The target is the putative 6-pyruvoyl tetrahydrobiopterin synthase of Caenorhabditis elegans.

Target sequence: MFRMPIVTMERVDSFSAAHRLHSEKLSDAENKETFGKCNNSNGHGHNYVWKVKLRGEVDPTSGMVYDLAKLKKEMSLVLDTVDHRNLDKDVEFFKTTVSTSENVAIYMFEKLKSVMSNPSVLYKVTIEETPKNIFTYKGC

Starting nanobody, numbered sequentially along the chain: QLQLVESGGGLVQAGGSMRLSCAASGSISKDWMGWHRQAPGKQRELVAAIDSGFTFYDDSVKGRFTISRDNTKNTVYLQMNSLKVEDTAVYYCARFGFLENPKDYWGQGTQVTVSS

Folding the sequences together gives this model.
Amino acid sequence: MFRMPIVTMERVDSFSAAHRLHSEKLSDAENKETFGKCNNSNGHGHNYVWKVKLRGEVDPTSGMVYDLAKLKKEMSLVLDTVDHRNLDKDVEFFKTTVSTSENVAIYMFEKLKSVMSNPSVLYKVTIEETPKNIFTYKGC
Amino acid sequence: QLQLVESGGGLVQAGGSMRLSCAASGSISKDWMGWHRQAPGKQRELVAAIDSGFTFYDDSVKGRFTISRDNTKNTVYLQMNSLKVEDTAVYYCARFGFLENPKDYWGQGTQVTVSS
């Protein structure tokens, strides 16, 4: 049985979204203490960077781990659900889940996984809320 | 277990219209639902998807196909207009897995054949 080379590939994109850090499991006072200025009822926004890393065997016929044109289309579908939107008001998941960058990373990973033609190669998702605040999720 | 049953496929002449239906055995109001198609000798491809108020269409069907959902009937529709011979495929309804519901559910498929 052949051992095929394993290669990692990454595609990067970005989106802008508004949100508020607020938990319905906390009182108003607890929300203010926990989230501080991020709890302001008017909300705030970020320019997120989304990095998608795939890892898999190189196909001996095509020479690819995954088709980049296909990945681009699949990523665009997920981006359309968040880009230029209010996460808490417009995205079903965030109506009941606090829109922390950790949960944004989980959302982006799981939504992409759900639409990929071959989700087994999805290795990790990285969300940069800022260049210094970076969050990674590997599906577990 | 969620069951998905497609209907509405068949033979249609190019330029014609057809409406596919996908009846679900339970609520799908909050699910990411989609239609895929697989032509002979080709890989299955996503055609359209719907998630809450958002819709997605593959470029090959934009402006011709419309996905919609009736939550009172637990049914997803694919309205296909201006059909082309290239649209000939088996069409599958799917519920995409997400988080605590990680399993994808697929229908058996319905054949759409577009004759010239």

Every structure and outcome described here is a computed prediction, not a measurement.

## Trial 1: F98E

What happens when F98E puts an acid in the binder's CDR3?

The design ranks far worse, and the starting sequence remains the working design. The binder's F98 lies against target F93, Y107, E110 and K111, whereas with glutamate the binder cannot be placed reliably. Losing the ring and bringing a negative charge near target E110 are both plausible causes.

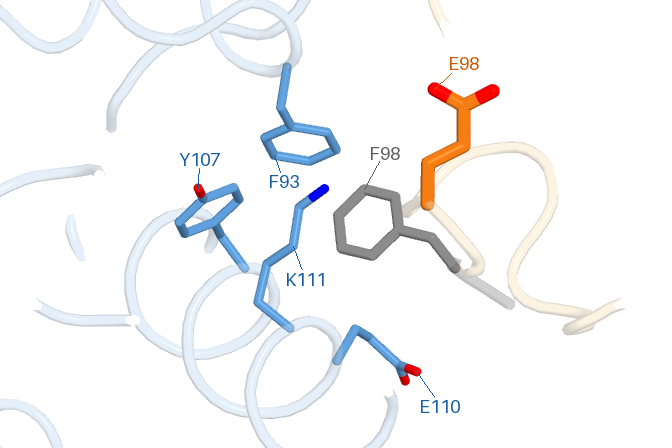
F98E is shown beside target F93, Y107, E110 and K111, with the old side chain gray, the new one orange and target residues blue. These views use one predicted model apiece and draw its polar contacts as dashes; a bond that most other predictions lack is treated as absent in the text.

## Trial 2: F56Y

Does adding a hydroxyl in CDR2 through F56Y matter?

The ranking hardly moves, so the edit is not kept. Either ring rests on target L77, suggesting that the hydroxyl adds little to a hydrophobic contact. Elsewhere the binder gains some contacts, including A49 with target L77, and loses others, including F54 with target T81.

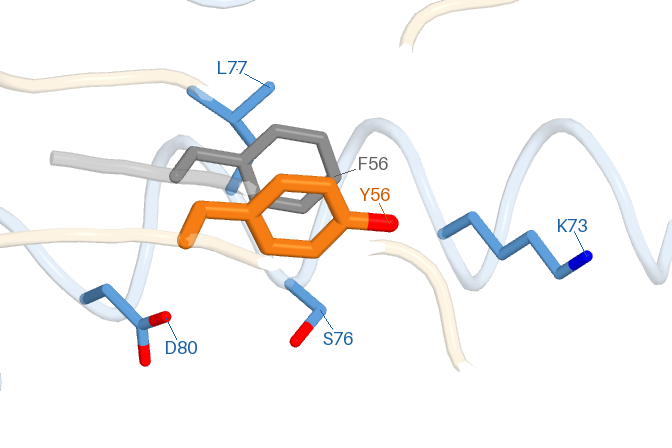
F56Y is shown with target K73, S76, L77 and D80.

## Trial 3: S52K/F54D

How does CDR2 take the two new charges of S52K/F54D?

The pair is expected to hurt greatly and is dropped. Beforehand, binder S52 only grazes target E92, while F54 lies against target T81, R85 and D90. Afterward, no dependable binding arrangement emerges. Aspartate may be repelled by this acidic neighborhood, but the effects of the two edits cannot be separated.

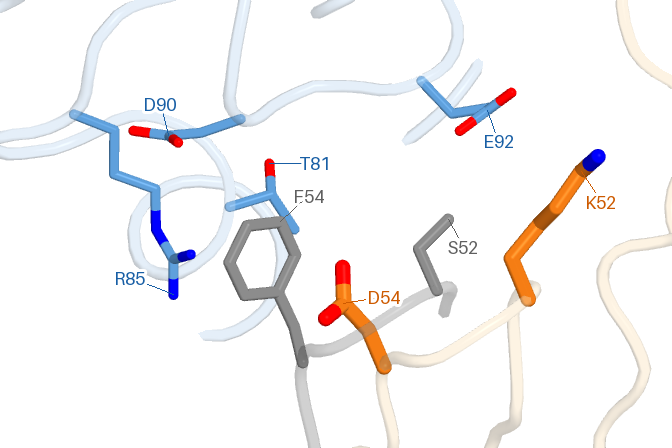
S52K/F54D appears with target T81, R85, D90 and E92.

## Trial 4: F96Q

What comes of trading a CDR3 ring for an amide with F96Q?

The design ranks about the same, and F96 stays. Phenylalanine sits against target S114, while glutamine only brushes S114 and V115. The ring's contact therefore seems to contribute little.

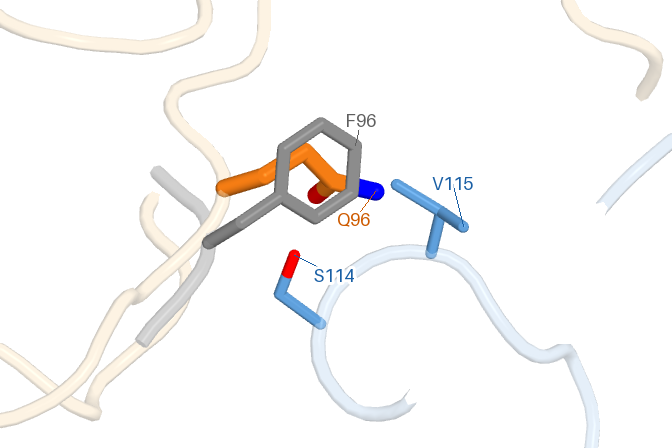
F96Q is drawn beside target S114 and V115.

## Trial 5: D51E/F56W

What if D51E/F56W enlarges two CDR2 side chains?

The result ranks far better and becomes the working design. Binder E51 keeps the salt bridge that aspartate made with target K111 and also contacts target E92. Binder W56 rests on target L77, as phenylalanine did. A longer acid may reach the lysine more comfortably, and a broader ring may cover the leucine better, but this trial alone cannot assign the credit.

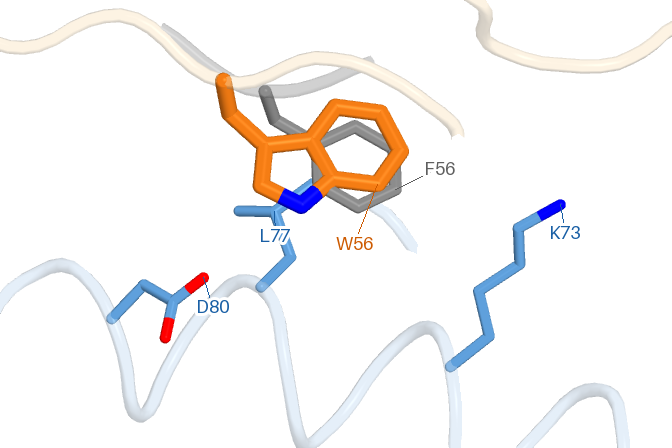
The F56W edit is shown with target K73, L77 and D80.

## Trial 6: S52I/F96K

How does the binder fare with S52I/F96K, which alters both CDR2 and CDR3?

It ranks roughly level, and neither edit is kept. Binder I52 replaces serine's hydrogen bond to target E92 with a packing contact, and K96 only skims target S114, where phenylalanine sat closely. The binder also loses K30's contact with target E92 and W32's contacts with target K111 and S114. These interactions may be dispensable, though the edits could also offset each other.

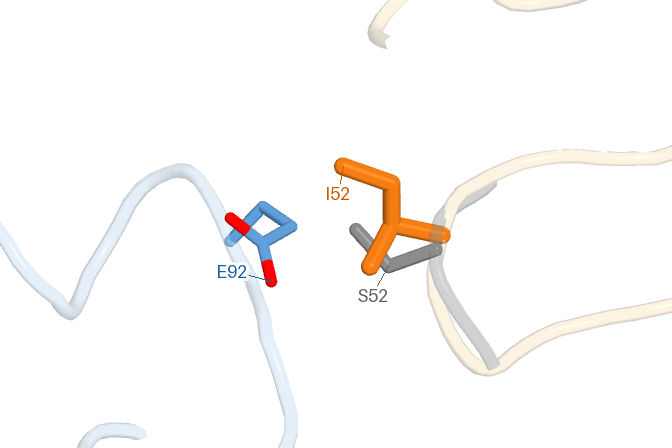
The S52I edit appears beside target E92.

## Trial 7: W32M

What does W32M do by replacing a bulky CDR1 ring with a flexible chain?

It ranks slightly higher and joins the working design. Methionine keeps tryptophan's contacts with target L77 and K111 but gives up V115 and a hydrogen bond to S114. Binder W56 gains a hydrogen bond to target S76, while binder E51 and F96 lose contact with target E92 and S114, respectively. A flexible hydrophobic chain may fit more easily here, though the contacts do not clearly explain the small gain.

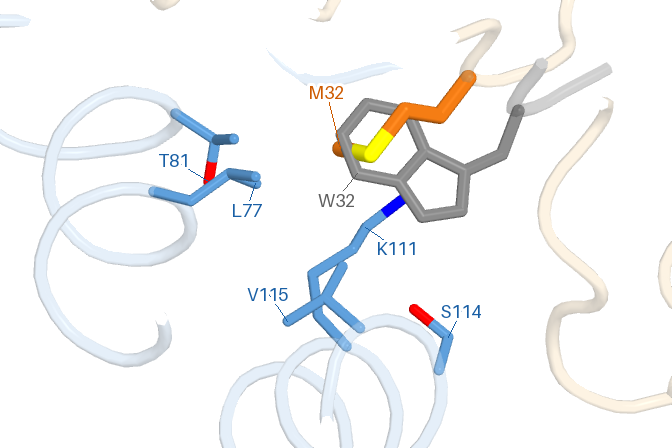
W32M is shown among target L77, T81, K111, S114 and V115.

## Trial 8: E51Y/F98N

What follows when E51Y/F98N adds a ring to CDR2 and takes one from CDR3?

This design is far inferior by the score and is set aside. Binder Y51 touches target T81, V91, E92, Y107 and K111 and hydrogen-bonds to the backbone of F93, but the salt bridge to K111 is gone. Binder N98 holds none of phenylalanine's contacts, and its neighbor L99 loses target F93. The new contacts apparently cannot make up for losing the charge pair and the CDR3 ring together.

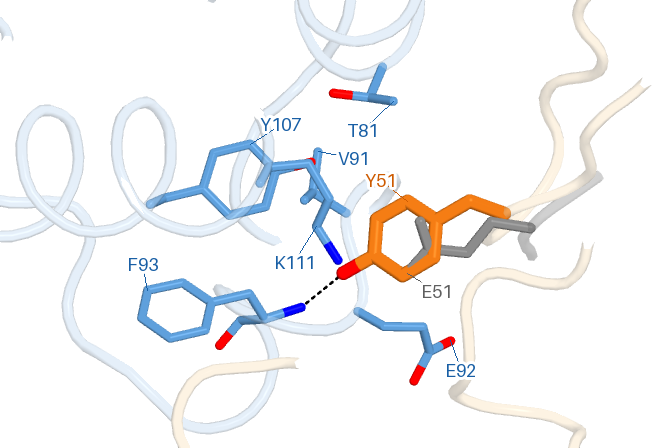
The E51Y edit is drawn with target T81, V91, E92, F93, Y107 and K111.

## Trial 9: S52Y/F98D

Where does S52Y/F98D land, with a tyrosine in CDR2 and an acid in CDR3?

It ranks far lower, leaving the working design unchanged. Binder Y52 leans on target E92 in place of serine's hydrogen bond. Binder D98 finds no lasting partner and L99 again loses target F93, although framework E45 gains a salt bridge to target K73. Neither edit is isolated, but the resemblance to F98E points to the missing ring as a likely cause.

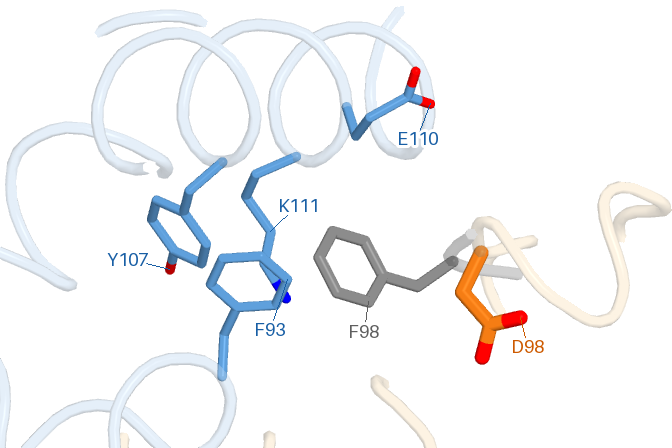
The F98D edit appears with target F93, Y107, E110 and K111.

## Trial 10: F98W

Does a larger CDR3 aromatic, F98W, change the picture?

The ranking is essentially unchanged, so F98 is retained. Tryptophan meets the same target residues, F93, Y107, E110 and K111, with mixed gains and losses elsewhere. Set beside the glutamate, asparagine and aspartate variants, this suggests that the patch favors an aromatic ring, which can lie against both the target's rings and the carbon stems of its charged side chains.

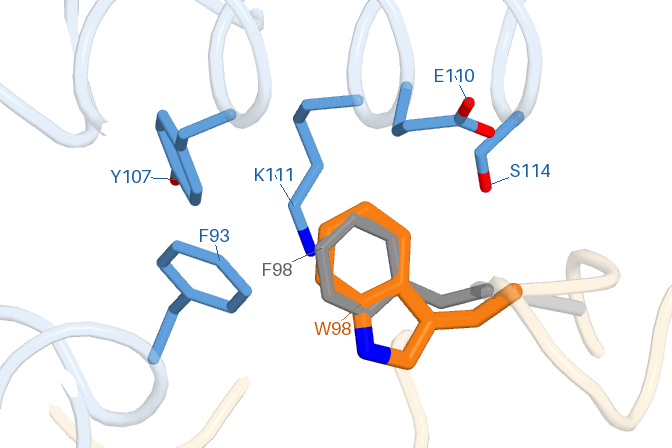
F98W is shown with target F93, Y107, E110, K111 and S114.

## Trial 11: F54N

What is the effect of F54N, a small polar replacement in CDR2?

It is expected neither to help nor to hurt, and is not adopted. In the working design, F54 lies along target D80 and T81. Asparagine instead sits against target R85 and hydrogen-bonds to it and to the backbone of D90. On this polar stretch, hydrogen bonds seem able to stand in for the ring's contacts.

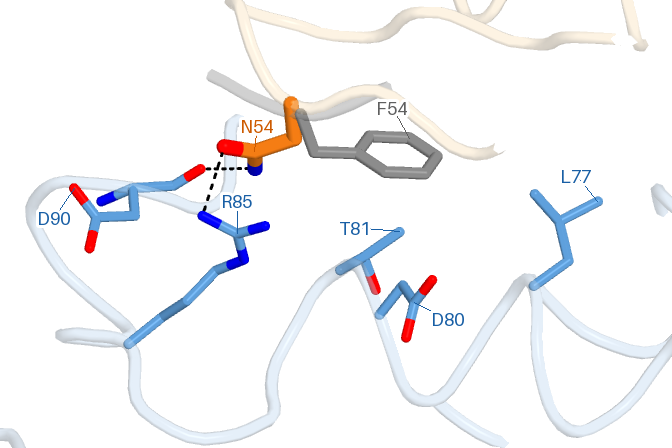
F54N is drawn among target L77, D80, T81, R85 and D90.

## Trial 12: E51D

What happens when E51D restores the shorter CDR2 acid?

The design ranks worse, so E51 stays. Both acids form a salt bridge with target K111, but with aspartate the binder's S52 loses its hydrogen bond to target E92. Other variants lose that bond without penalty, so the geometry allowed by glutamate's extra reach is a likelier explanation. The reversal supports giving D51E at least part of the credit for trial 5.

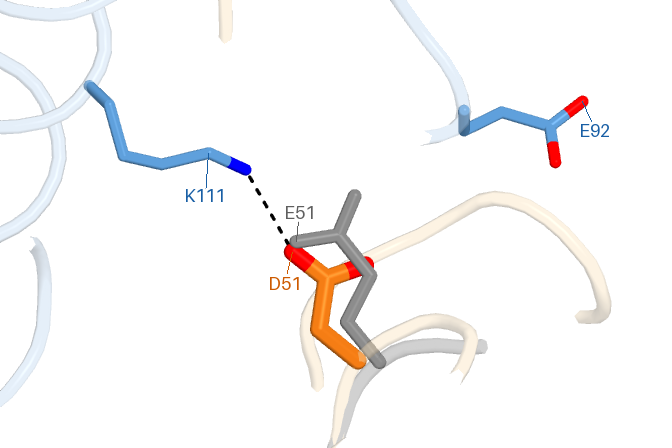
E51D appears beside target E92 and K111.

## Trial 13: G53Q

How does the design respond when G53Q gives a CDR2 glycine a side chain?

It ranks much as before, and glycine is kept. Binder G53 has only a glancing contact with target R85, and glutamine finds no consistent partner. Neighboring F54 shifts from target D80 and T81 to D90, so the loop seems to accommodate the edit without benefiting.

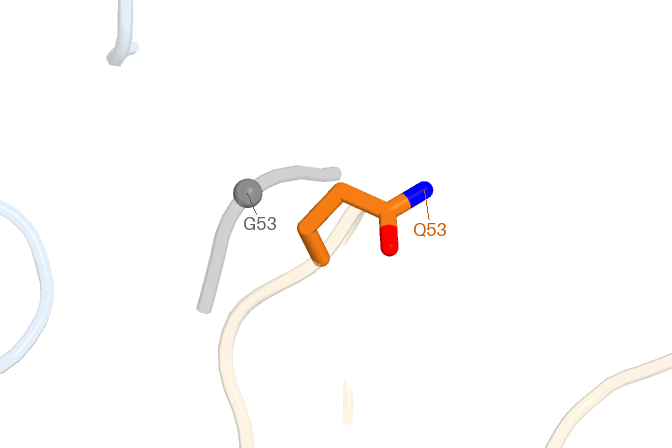
G53Q is shown with no target residue close enough to draw.

## Trial 14: W56Y

Does swapping one CDR2 aromatic for another, W56Y, make a difference?

The two designs are comparable by the score, and W56 remains. Tyrosine keeps the contact with target L77 but lacks the hydrogen bond to S76, and binder D58 loses its salt bridge to target K73. Every ring tried at position 56 reaches target L77, which suggests that the choice among them matters little.

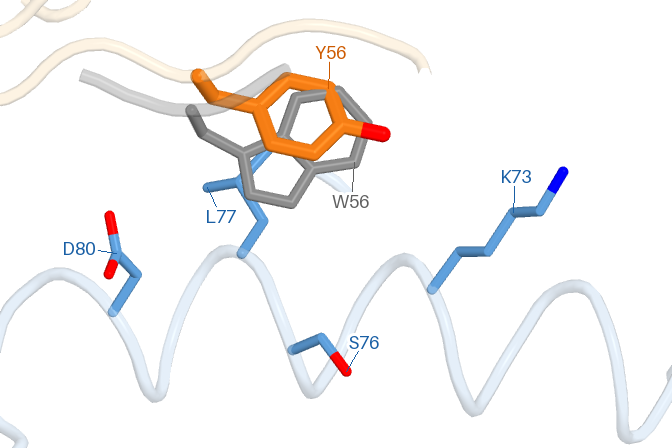
W56Y is drawn with target K73, S76, L77 and D80.

## Trial 15: F96L

What about F96L, which places a smaller hydrophobic residue in CDR3?

The edit is slightly superior by the score and enters the working design. Phenylalanine was resting on target V115, whereas leucine only grazes S114 and V115. The backbone of binder G97 gains a hydrogen bond to target S114, while W56 loses its bond to target S76. Leucine may let the loop settle, but the same backbone bond appears in trials with no gain, so the cause is uncertain.

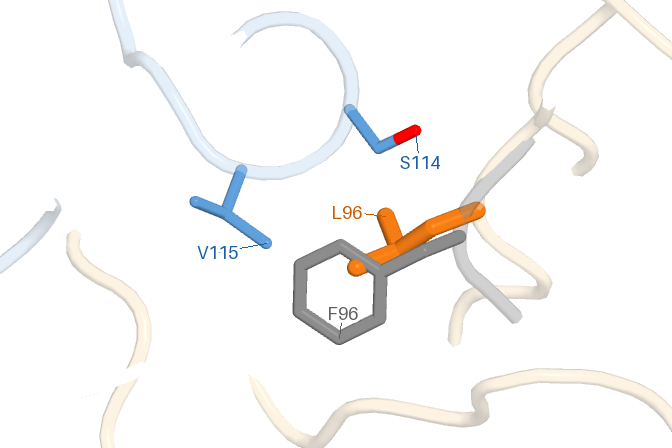
F96L appears beside target S114 and V115.

## Trial 16: F54V

How does F54V, a short branched side chain in CDR2, compare?

It ranks about even and is not carried forward. Phenylalanine contacts target L77, D80 and T81, while valine contacts D80 and R85. Among other shifts, binder K30 gains a salt bridge to target E92 and M32 loses touch with target K111. As with asparagine, the ring appears replaceable.

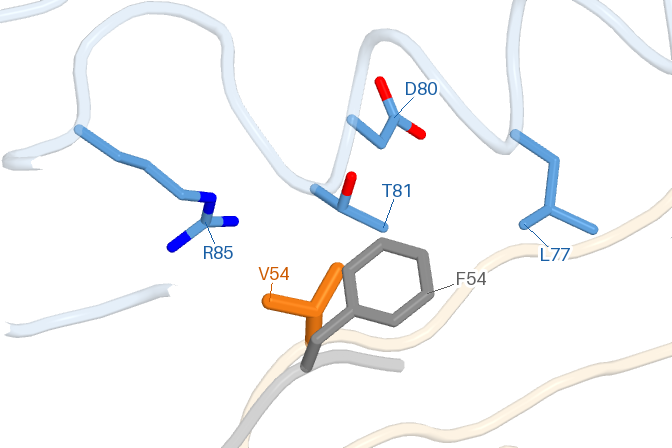
F54V is shown with target L77, D80, T81 and R85.

## Trial 17: S52G/F54V

What if S52G/F54V trims two CDR2 side chains at once?

No real change in rank follows, and the working design stands. Glycine gives up serine's hydrogen bond to target E92, while valine touches target D80, T81 and R85 and loses the ring's contact with L77. Since both original side chains can go, the large drop in trial 3 probably reflects the residues introduced there.

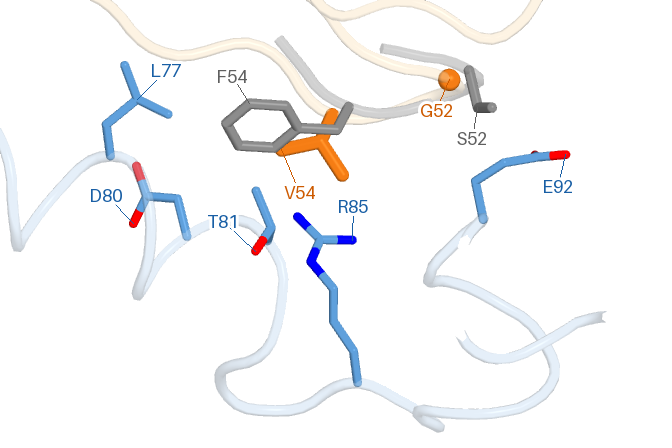
S52G/F54V is drawn with target L77, D80, T81, R85 and E92.

## Trial 18: L96Y

What does L96Y do by returning a ring to this CDR3 position?

The result ranks alongside the working design, so L96 stays. Tyrosine lies against target S114 and V115, which leucine only brushes. Elsewhere, the changes include new salt bridges from binder K30 and E45 to target E92 and K73, respectively, and the loss of M32's contact with target K111. Closer contact at position 96 brings no clear predicted benefit.

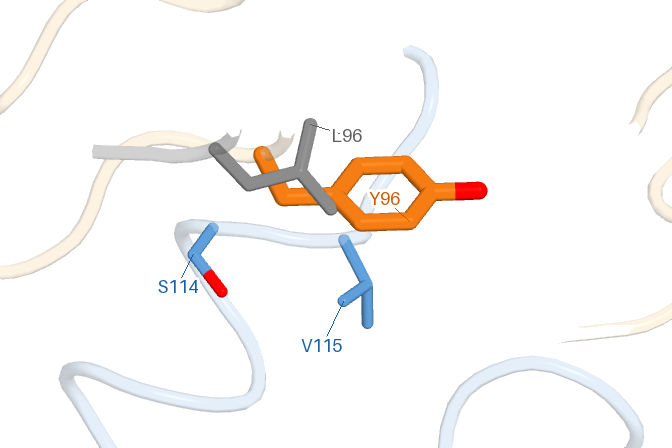
L96Y appears beside target S114 and V115.

## The resulting design

The best design overall carries W32M/D51E/F56W/F96L. It ranks far better than the start, and its interface is predicted with confidence.

Final sequence: QLQLVESGGGLVQAGGSMRLSCAASGSISKDMMGWHRQAPGKQRELVAAIESGFTWYDDSVKGRFTISRDNTKNTVYLQMNSLKVEDTAVYYCARLGFLENPKDYWGQGTQVTVSS

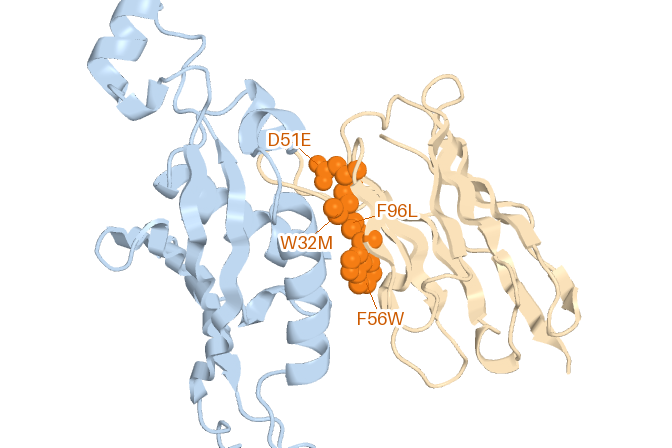
The whole final complex is shown with the target pale blue, the binder pale orange and the side chains that differ from the start as orange spheres.

## What this target wants

The predictions most clearly favor an aromatic residue at binder position 98, lying against target F93, Y107, E110 and K111, with binder L99 alongside. Phenylalanine and tryptophan serve about equally. They also favor glutamate over aspartate at binder position 51 as the partner for target K111.

Around target L77, the modelled interface uses hydrophobic side chains: an aromatic ring at binder position 56 and, by a slight margin over tryptophan, methionine at 32. Leucine has a slight edge over phenylalanine at 96, an otherwise tolerant position. Binder positions 52, 53 and 54 accept several uncharged replacements with little predicted effect.

The predictions argue against acidic or small polar residues at binder position 98. They also disfavor S52K/F54D and E51Y/F98N, though those edits are tested only as pairs. Extra contacts alone are not expected to strengthen binding, so the favored course is to preserve the ring at 98 and the glutamate at 51 while varying the positions around them.